The target is the autoinducer 2-degrading protein LsrG, from bacteria.

Target sequence: MYVVTVVFQVKPANAADFRASVLAQAQNSLQREPACKRFDVCFDPQSPERVFLYELYDDRAAFDAHTQTEHFAQFSAAVEGWVEDKTLSFWHLD

Starting binder, a nanobody, with residues numbered sequentially along the chain: QVQLQESGGGTVQPGGSLKLSCSAAPEIIYAALAIGWFRQAPGQEREFVAGIRWARGITYYADSVKGRFTISRDNAMNAVYLQMNSVKAEDTAVYYCAAGSRSREDYSAEEYSYWGQGTQVTVSS

The two are predicted to dock like this:
Amino acid sequence: MYVVTVVFQVKPANAADFRASVLAQAQNSLQREPACKRFDVCFDPQSPERVFLYELYDDRAAFDAHTQTEHFAQFSAAVEGWVEDKTLSFWHLD
Amino acid sequence: QVQLQESGGGTVQPGGSLKLSCSAAPEIIYAALAIGWFRQAPGQEREFVAGIRWARGITYYADSVKGRFTISRDNAMNAVYLQMNSVKAEDTAVYYCAAGSRSREDYSAEEYSYWGQGTQVTVSS
């Protein structure tokens, strides 16, 4: 299976709004993408502006399709001005 | 796999027009906050030309090209374009497509982590 991890650093003033938006995006991916098997949203207990995502897809093609969804485009546009940094890593789950 | 690929370079007369294209892989689209164009003439440092915030399509330009160049995107094609109009001899350079995951200094090459191979633009009489 294909794994994507994301660490967001957001502007402190926008941390609450980002939290609401990313939780909605996780729900959209789980409900609307059959090939998205897991979408965990983790919050740093010491830094509300730091958010970790663990995303699990059936394969690479499923991840590629996720990047083309309307709900991902809407999420990305909503949060763009709030994000200072975004770090991705890609993995395989055996 | 090629993550960023430029095309459309060539020779153009002063005052003419040329359109550059950059194709981005899906992982670049997922990673990037901004995609932009840099250029490098022989013996010079890379300089920022134009950038676009991928999600919202907000554009930024270096003063030297403002009013002459237009950056745009096609979300369906994962592509960014640079329309170069009223070109000058000073525009002769290798043009690079770049993508960055930081939003603080979109004009600095250090904020861009992904780079294409470059395409040559030559402005000659």
């Amino acid at each position: 299976m294909y794994v994507v991890t994301v660490v967001f650093q957001v502007k402190p003033a926008n941390a609450a709004d980002f939290r609401a938006s990313v939780l909605a995006q996780a729900q959209n991916s789980l409900q609307r993408e059959p090939a998205c098997k897991r979408f965990d949203v983790c919050f740093d207990p010491q830094s509300p502006e730091r958010v970790f995502l663990y995303e699990l897809y059936d394969d690479r093609a499923a991840f590629d399709a996720h990047t083309q969804t309307e709900h991902f485009a809407q999420f990305s546009a909503a949060v763009e001005g709030w994000v200072e940094d975004k770090t991705l890593s890609f993995w395989h789950l055996d | 796999q090629v993550q960023l690929q430029e095309s459309g370079g060539g020779t153009v007369q002063p005052g003419g027009s040329l359109k550059l294209s950059c194709s981005a892989a899906p992982e670049i689209i997922y990673a990037a906050l901004a995609i932009g164009w840099f250029r490098q003439a022989p013996g010079q440092e890379r300089e920022f030309v134009a950038g676009i915030r991928w999600a919202r399509g907000i554009t930024y330009y270096a003063d030297s090209v403002k009013g002459r160049f237009t950056i745009s995107r096609d979300n369906a094609m994962n592509a960014v374009y640079l329309q170069m109009n009223s070109v000058k001899a000073e525009d002769t350079a290798v043009y690079y497509c770049a993508a960055g995951s930081r939003s603080r200094e979109d004009y600095s090459a250090e904020e861009y982590s992904y780079w294409g191979q470059g395409t040559q633009v030559t402005v000659s009489s």

Everything described here, structures and binding outcomes alike, was computed; nothing was measured in an assay.

Grafting Y30W onto the starting nanobody, the first parent sequence, was predicted to improve its grip on the target by a large margin. Residue 30 sits in the first binding loop (CDR1). Tyr30 had lain among the target's Val4, Phe63, Phe72 and Leu88, with hydrogen bonds to Glu55 and His66. Trp30 instead lay against Arg60, Phe63, Asp64, Thr67 and Phe90, and hydrogen-bonded to Thr67. Its backbone hydrogen bond to Lys86 was kept. The larger aromatic surface probably suited this mixed patch of rings and polar side chains better. Trp30 was carried into the new parent sequence.

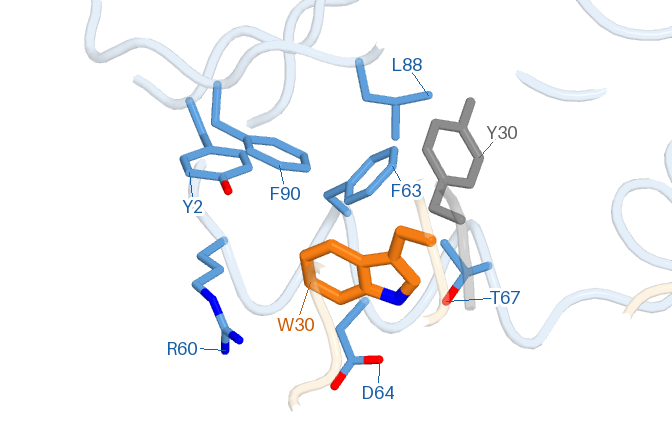
Close-up of Y30W, with the old side chain in gray, the new one in orange and target residues, including Arg60, Phe63, Asp64, Thr67 and Phe90, in blue. The close-ups each come from a single predicted structure, whose polar contacts are dashed; some don't hold up in repeat predictions, and the text doesn't count them.

It seems that A32E/R53N/A55R/R56W, when placed in the parent sequence, was highly unfavorable to predicted binding. Ala32 lies in CDR1 and the other three in the second loop (CDR2). In the parent, Arg53, Ala55 and Arg56 all lay against the target's Glu80, Ala55 also met Ser76, and Arg56 met Ala77. With all four mutations, the model settled on no reliable placement, so there were no new contacts to read. Bulk at position 55, where alanine fitted closely, may have contributed, but the four effects cannot be separated. The parent sequence stood.

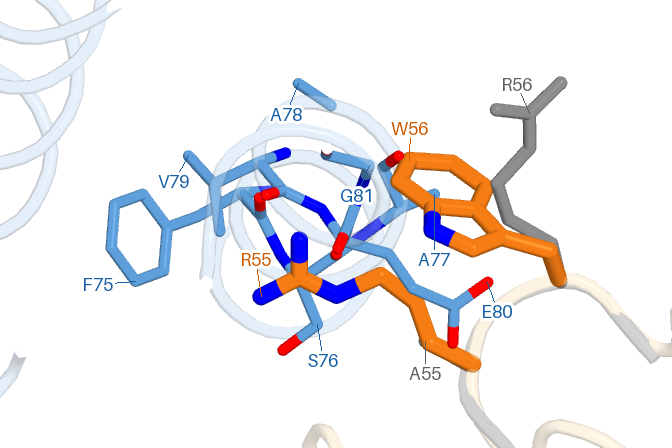
Close-up of R56W and A55R, with the variant laid onto the earlier design's pose, near target residues Ser76, Ala77 and Glu80.

With A34I/R53G/R56S/S103N, the binder appeared, by prediction, to bind the target more tightly. Ile34, in CDR1, touched nothing on the target, as Ala34 had not. Gly53 gave up most of the contact Arg53 had made with Glu80. Ser56 lost the packing of Arg56 but kept its backbone hydrogen bond to Glu80 and added one from its side chain. In the third loop (CDR3), Asn103 kept the backbone pairing with Glu84 and rested against that residue, while losing Ser103's side-chain hydrogen bond to the backbone of Val83. A short polar side chain may suit Glu80 at position 56, though the gain belongs to the group. All four mutations joined the parent sequence.

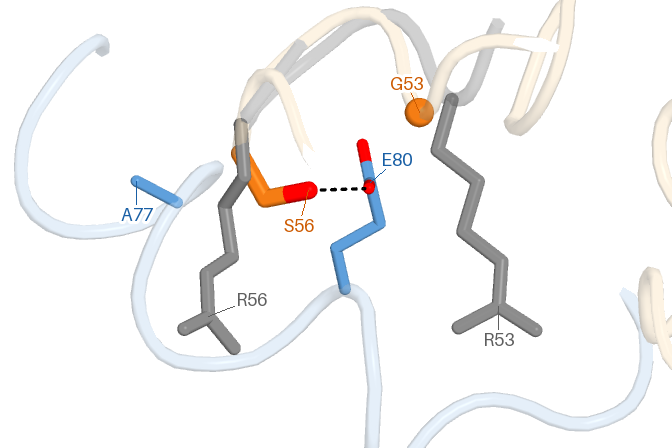
Close-up of R56S and R53G beside target residues Ala77 and Glu80.

Grafting L33Q/A55G/S56N/S101T onto the parent sequence was predicted to loosen its grip on the target severely. Leu33, in CDR1, had rested on Val83 and Lys86. Ala55 and Ser56 had held Glu80, and Ser101, in CDR3, had bonded to the backbone of Lys86 through both its own backbone and its side chain. The variant gave no dependable pose. Exchanging greasy Leu33 for polar glutamine may have weakened the contact with Val83, but any of the four could share the blame. None was kept.

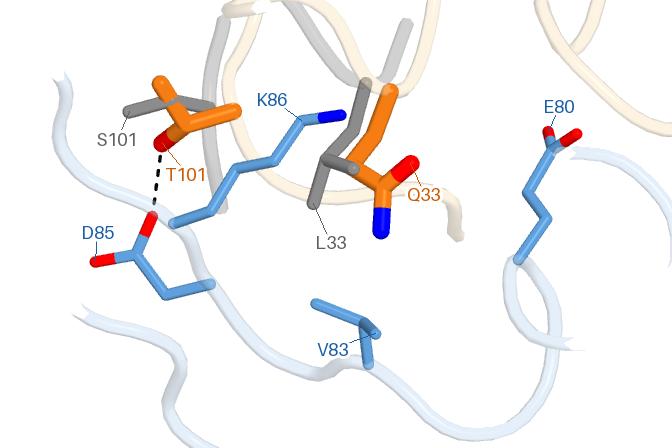
Close-up of L33Q and S101T near target residues Glu80, Val83, Asp85 and Lys86.

It seems that W30Y, when placed alone in the parent sequence, was strongly unfavorable to predicted binding. Tyr30 turned to Val4, Val6, Phe63, Thr67, Phe72 and Leu88, with a hydrogen bond to Glu55. It lost Trp30's contacts with Arg60, Asp64 and Phe90 and the hydrogen bond to Thr67, although the backbone bond to Lys86 survived. With no other mutation present, the loss can be traced to this exchange, and the smaller ring of tyrosine is a likely reason. The parent sequence retained Trp30.

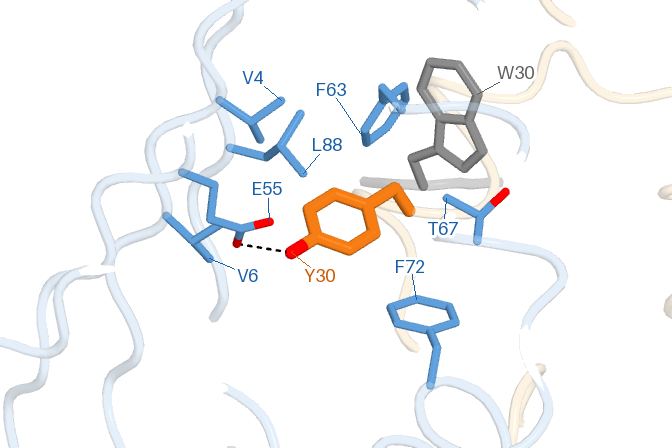
Close-up of W30Y among target residues Val4, Val6, Glu55, Phe63, Phe72 and Leu88.

With W30Y/Y112F, the binder appeared to bind the target less tightly in the prediction, a plain loss. This time Tyr30 stayed near Phe63, Thr67 and Phe90 and hydrogen-bonded to Asp64, but it no longer met Arg60. Residue 112, late in CDR3, had no steady contact with the target as either tyrosine or phenylalanine. Elsewhere, the binder's Glu105 formed a salt bridge with Lys11. The reduced reach of Tyr30 again offers a plausible explanation, though the pair was tested together. The parent sequence was unchanged.

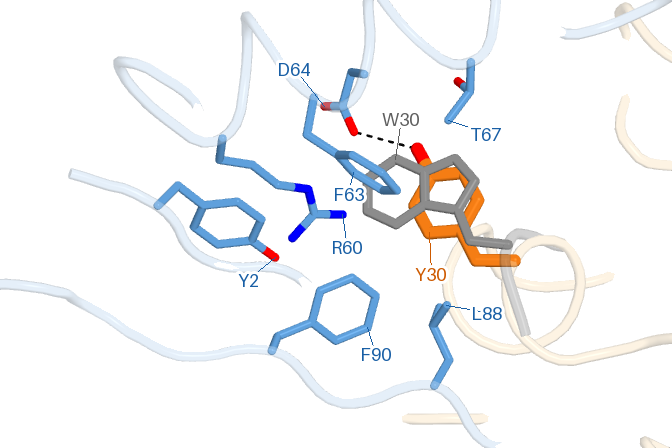
Close-up of W30Y near target residues Arg60, Phe63, Asp64, Thr67 and Phe90.

Grafting L33R/S56G onto the parent sequence was predicted to loosen its grip on the target greatly. Leu33 had covered Val83 and Lys86, while Ser56 had bonded to Glu80 through backbone and side chain. No trustworthy pose emerged for the variant. Arg33 would bring positive charge towards Lys86, and like charges repel, which may have hurt; the glycine, lacking a hydroxyl, could also have contributed. Both mutations were dropped.

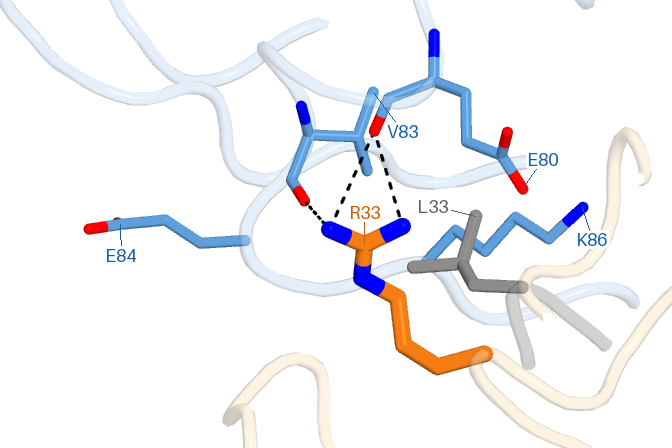
Close-up of L33R near target residues Glu80, Val83, Glu84 and Lys86.

It seems that W30Y/N103S, when placed in the parent sequence, was very unfavorable to predicted binding. Tyr30 kept only Phe63, Thr67 and the backbone bond to Lys86. Ser103 preserved the backbone pairing with Glu84 but lost the side-chain packing that Asn103 had made there. Both exchanges shortened the binder's reach, which fits the result without dividing the loss between them. The parent sequence kept Trp30 and Asn103.

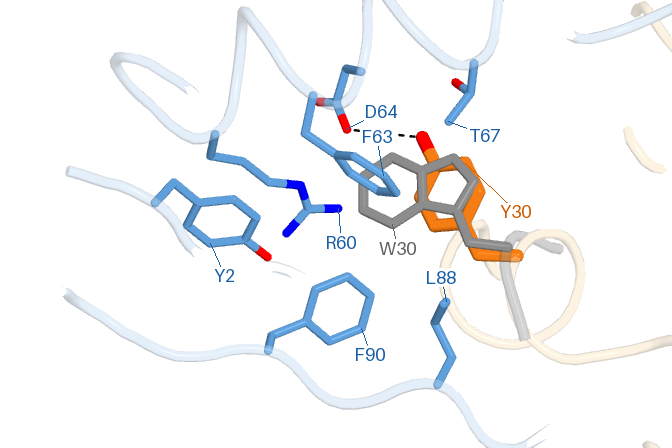
Close-up of W30Y near target residues Arg60, Phe63, Asp64, Thr67 and Phe90.

With S101H, the binder appeared to bind the target just as tightly, according to the prediction. Ser101 had used its side chain to hydrogen-bond to the backbone of Lys86. His101 gave that up and hydrogen-bonded to Asp85 instead, while the backbone pairing with Lys86 persisted. One polar contact seems to have replaced another. With no clear gain, the mutation was not carried forward.

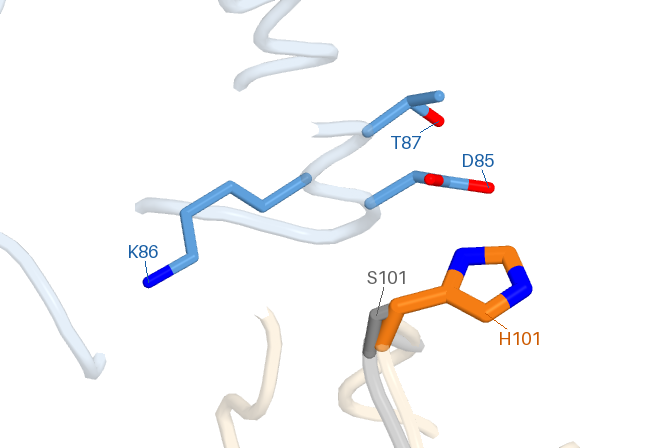
Close-up of S101H near target residues Asp85, Lys86 and Thr87.

Grafting A32P/S101D onto the parent sequence was predicted to loosen its grip on the target drastically. Ala32 had been only marginally in contact with Lys86, whereas Ser101 had bonded to that residue's backbone twice over. The model found no convincing arrangement for the variant. An aspartate at 101 would place negative charge close to the target's Asp85, a likely source of repulsion, but the proline may have mattered as well. The parent sequence kept Ala32 and Ser101.

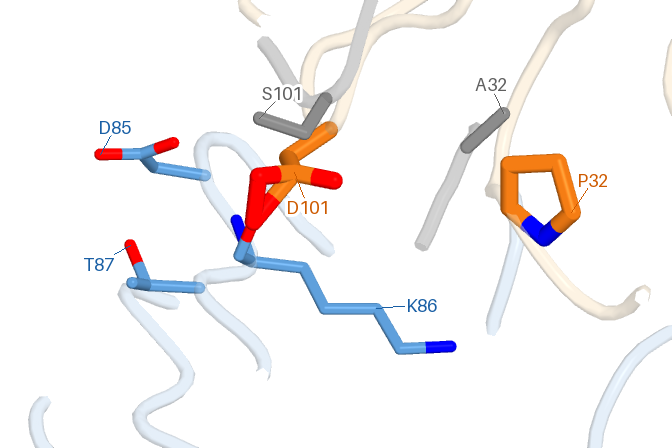
Close-up of S101D and A32P near target residues Asp85, Lys86 and Thr87.

It seems that E27W/N103Y, when placed in the parent sequence, was markedly unfavorable to predicted binding. Glu27, in CDR1, had formed a salt bridge with Arg60 and rested on Phe90; Trp27 retained only Phe90. Tyr103 kept the backbone pairing with Glu84 but not the side-chain packing. Trp30 also lost Arg60, and Arg102 lost its salt bridge with Asp85. Losing the charge pairing at Arg60 probably hurt, although the contributions of the two mutations remain entangled. Neither was kept.

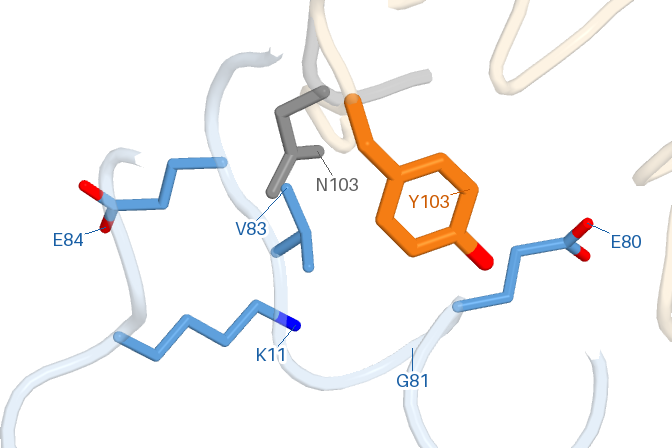
Close-up of N103Y near target residues Lys11, Glu80, Gly81, Val83 and Glu84.

With S101R, the binder appeared to bind the target about as tightly as before, again by prediction. Arg101 formed a salt bridge with Asp85 and a hydrogen bond to Thr87. It kept the backbone pairing with Lys86 but lost the side-chain bond of Ser101 to that residue's backbone. Since Arg102 already paired with Asp85, the second positive charge may have been largely redundant. The parent sequence kept Ser101.

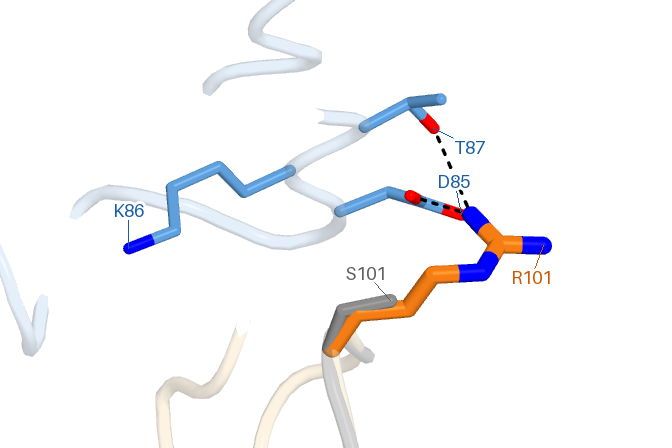
Close-up of S101R near target residues Asp85, Lys86 and Thr87.

Grafting P26W/R104E onto the parent sequence was predicted to loosen its grip on the target by a wide margin. Pro26, at the start of CDR1, had made only slight contact with Arg60; Trp26 covered Arg60, Phe63 and Phe90. Trp30, however, lost Arg60, Asp64 and its hydrogen bond to Thr67, and met Phe72 instead. In CDR3, Glu104 came only loosely near Lys11. The new tryptophan may have crowded the established one, though R104E was not tested separately. The parent sequence was left as it was.

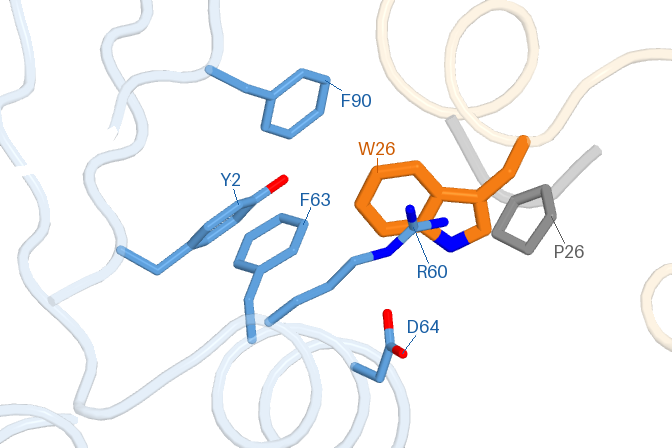
Close-up of P26W near target residues Tyr2, Arg60, Phe63, Asp64 and Phe90.

It seems that S56R, when placed alone in the parent sequence, was profoundly unfavorable to predicted binding. Arg56 gained a salt bridge with Glu80 and packing against Ala77, and kept its backbone hydrogen bond to Glu80. Yet Trp30, in the neighboring loop, lost Arg60, Asp64 and the bond to Thr67. The bulk of arginine may have shifted the binder, costing more than the local charge pairing returned. Ser56 stayed in the parent sequence.

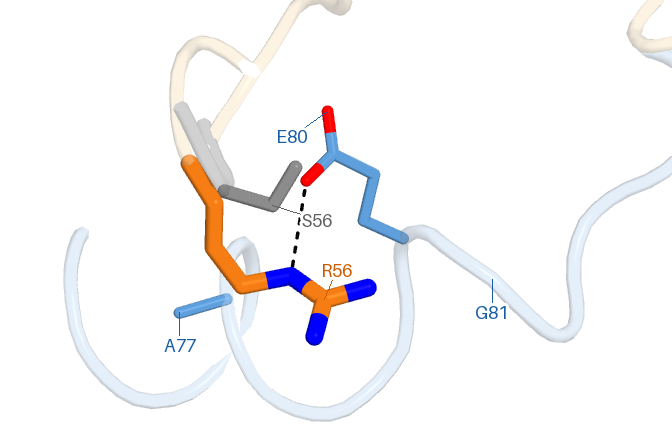
Close-up of S56R near target residues Ala77, Glu80 and Gly81.

With E111D/Y112F, the binder appeared to bind the target more tightly, a plain gain by prediction. Neither residue, both late in CDR3, touched the target before or after. Elsewhere in that loop, Ser101 came to rest on Lys86, and the side chain of Asn103 hydrogen-bonded to the backbone of Val83. An indirect effect on the loop is possible, but the contacts do not establish it, nor do they show which mutation mattered. Both entered the parent sequence.

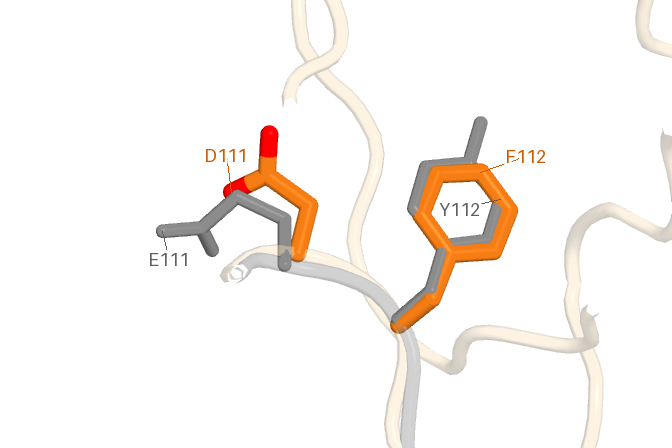
Close-up of E111D and Y112F, with no target residue close enough to be drawn.

Grafting G53R/R102N onto the parent sequence was predicted to loosen its grip on the target, a plain loss. Arg53 rested on Glu80, where Gly53 had made little contact. Asn102, in CDR3, still lay against Asp85 but lacked the salt bridge of Arg102, and Ser101 lost its packing on Lys86. The missing charge pair is the likelier cause, though the two mutations were not separated. The parent sequence kept Gly53 and Arg102.

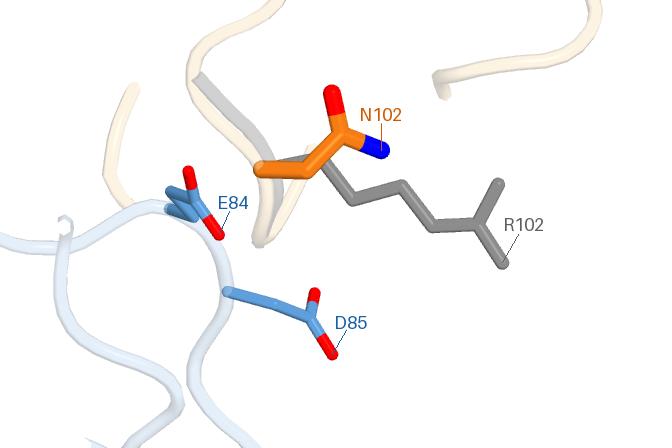
Close-up of R102N near target residues Glu84 and Asp85.

It seems that W30M/A32E/G53R/S56M, when placed in the parent sequence, was overwhelmingly unfavorable to predicted binding. Trp30 had anchored CDR1 across Arg60, Phe63, Asp64, Thr67 and Phe90, and Ser56 had bonded twice to Glu80. No stable placement was found for the variant. Methionine has no aromatic ring to replace that of Trp30, a probable handicap, but the other three changes prevent a firm assignment. All four were discarded.

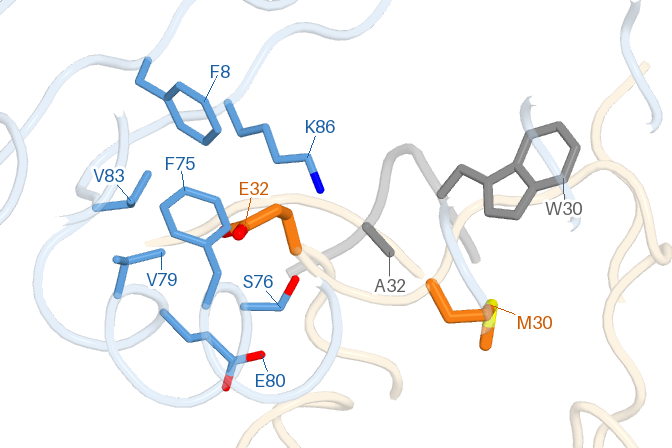
Close-up of W30M and A32E, with the variant laid onto the earlier design's pose, near target residues Phe8, Phe75, Val83 and Lys86.

The best sequence overall was therefore the parent that had gained E111D/Y112F. It differed from the starting nanobody by Y30W/A34I/R53G/R56S/S103N/E111D/Y112F and was predicted to bind far better.

Final binder sequence: QVQLQESGGGTVQPGGSLKLSCSAAPEIIWAALIIGWFRQAPGQEREFVAGIGWASGITYYADSVKGRFTISRDNAMNAVYLQMNSVKAEDTAVYYCAAGSRNREDYSAEDFSYWGQGTQVTVSS

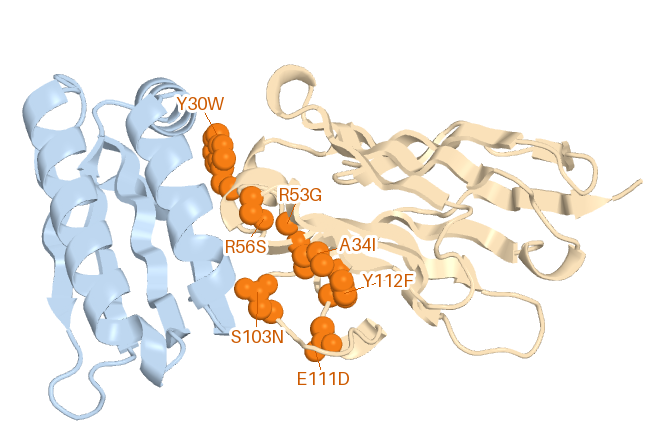
The whole final complex, with the target in pale blue, the binder in pale orange and the side chains that differ from the start shown as orange spheres.

The predictions favor a binder that presents tryptophan at position 30 to the target's Arg60, Phe63, Asp64, Thr67 and Phe90. Tyrosine there was worse even as a lone change, and methionine appeared only in a failed group. Nearby, an acid at position 27 suits Arg60, and a greasy leucine at 33 suits Val83; their replacements also failed, but always in company.

Around Glu80, the predictions favor small residues: alanine at 55 and serine at 56, whose backbone and side chain both bond to the glutamate. Arginine at 56 was clearly harmful on its own, despite its salt bridge. Glycine at 53 arrived with a favorable group, so its own value is unproven.

In CDR3, position 101 needs its backbone pairing with Lys86 and tolerates serine, histidine or arginine; aspartate is best avoided beside Asp85, though it was tried only with a second change. Arginine at 102 offers that acid a matching charge. Asparagine at 103 keeps the backbone pairing with Glu84, and its side chain can reach the backbone of Val83, but its separate contribution is unknown. The gain from E111D/Y112F is a reminder that residues without target contacts can also matter. Above all, the predictions caution against adding bulk at 26 or 56 if it displaces Trp30, since new contacts there did not make up for those lost.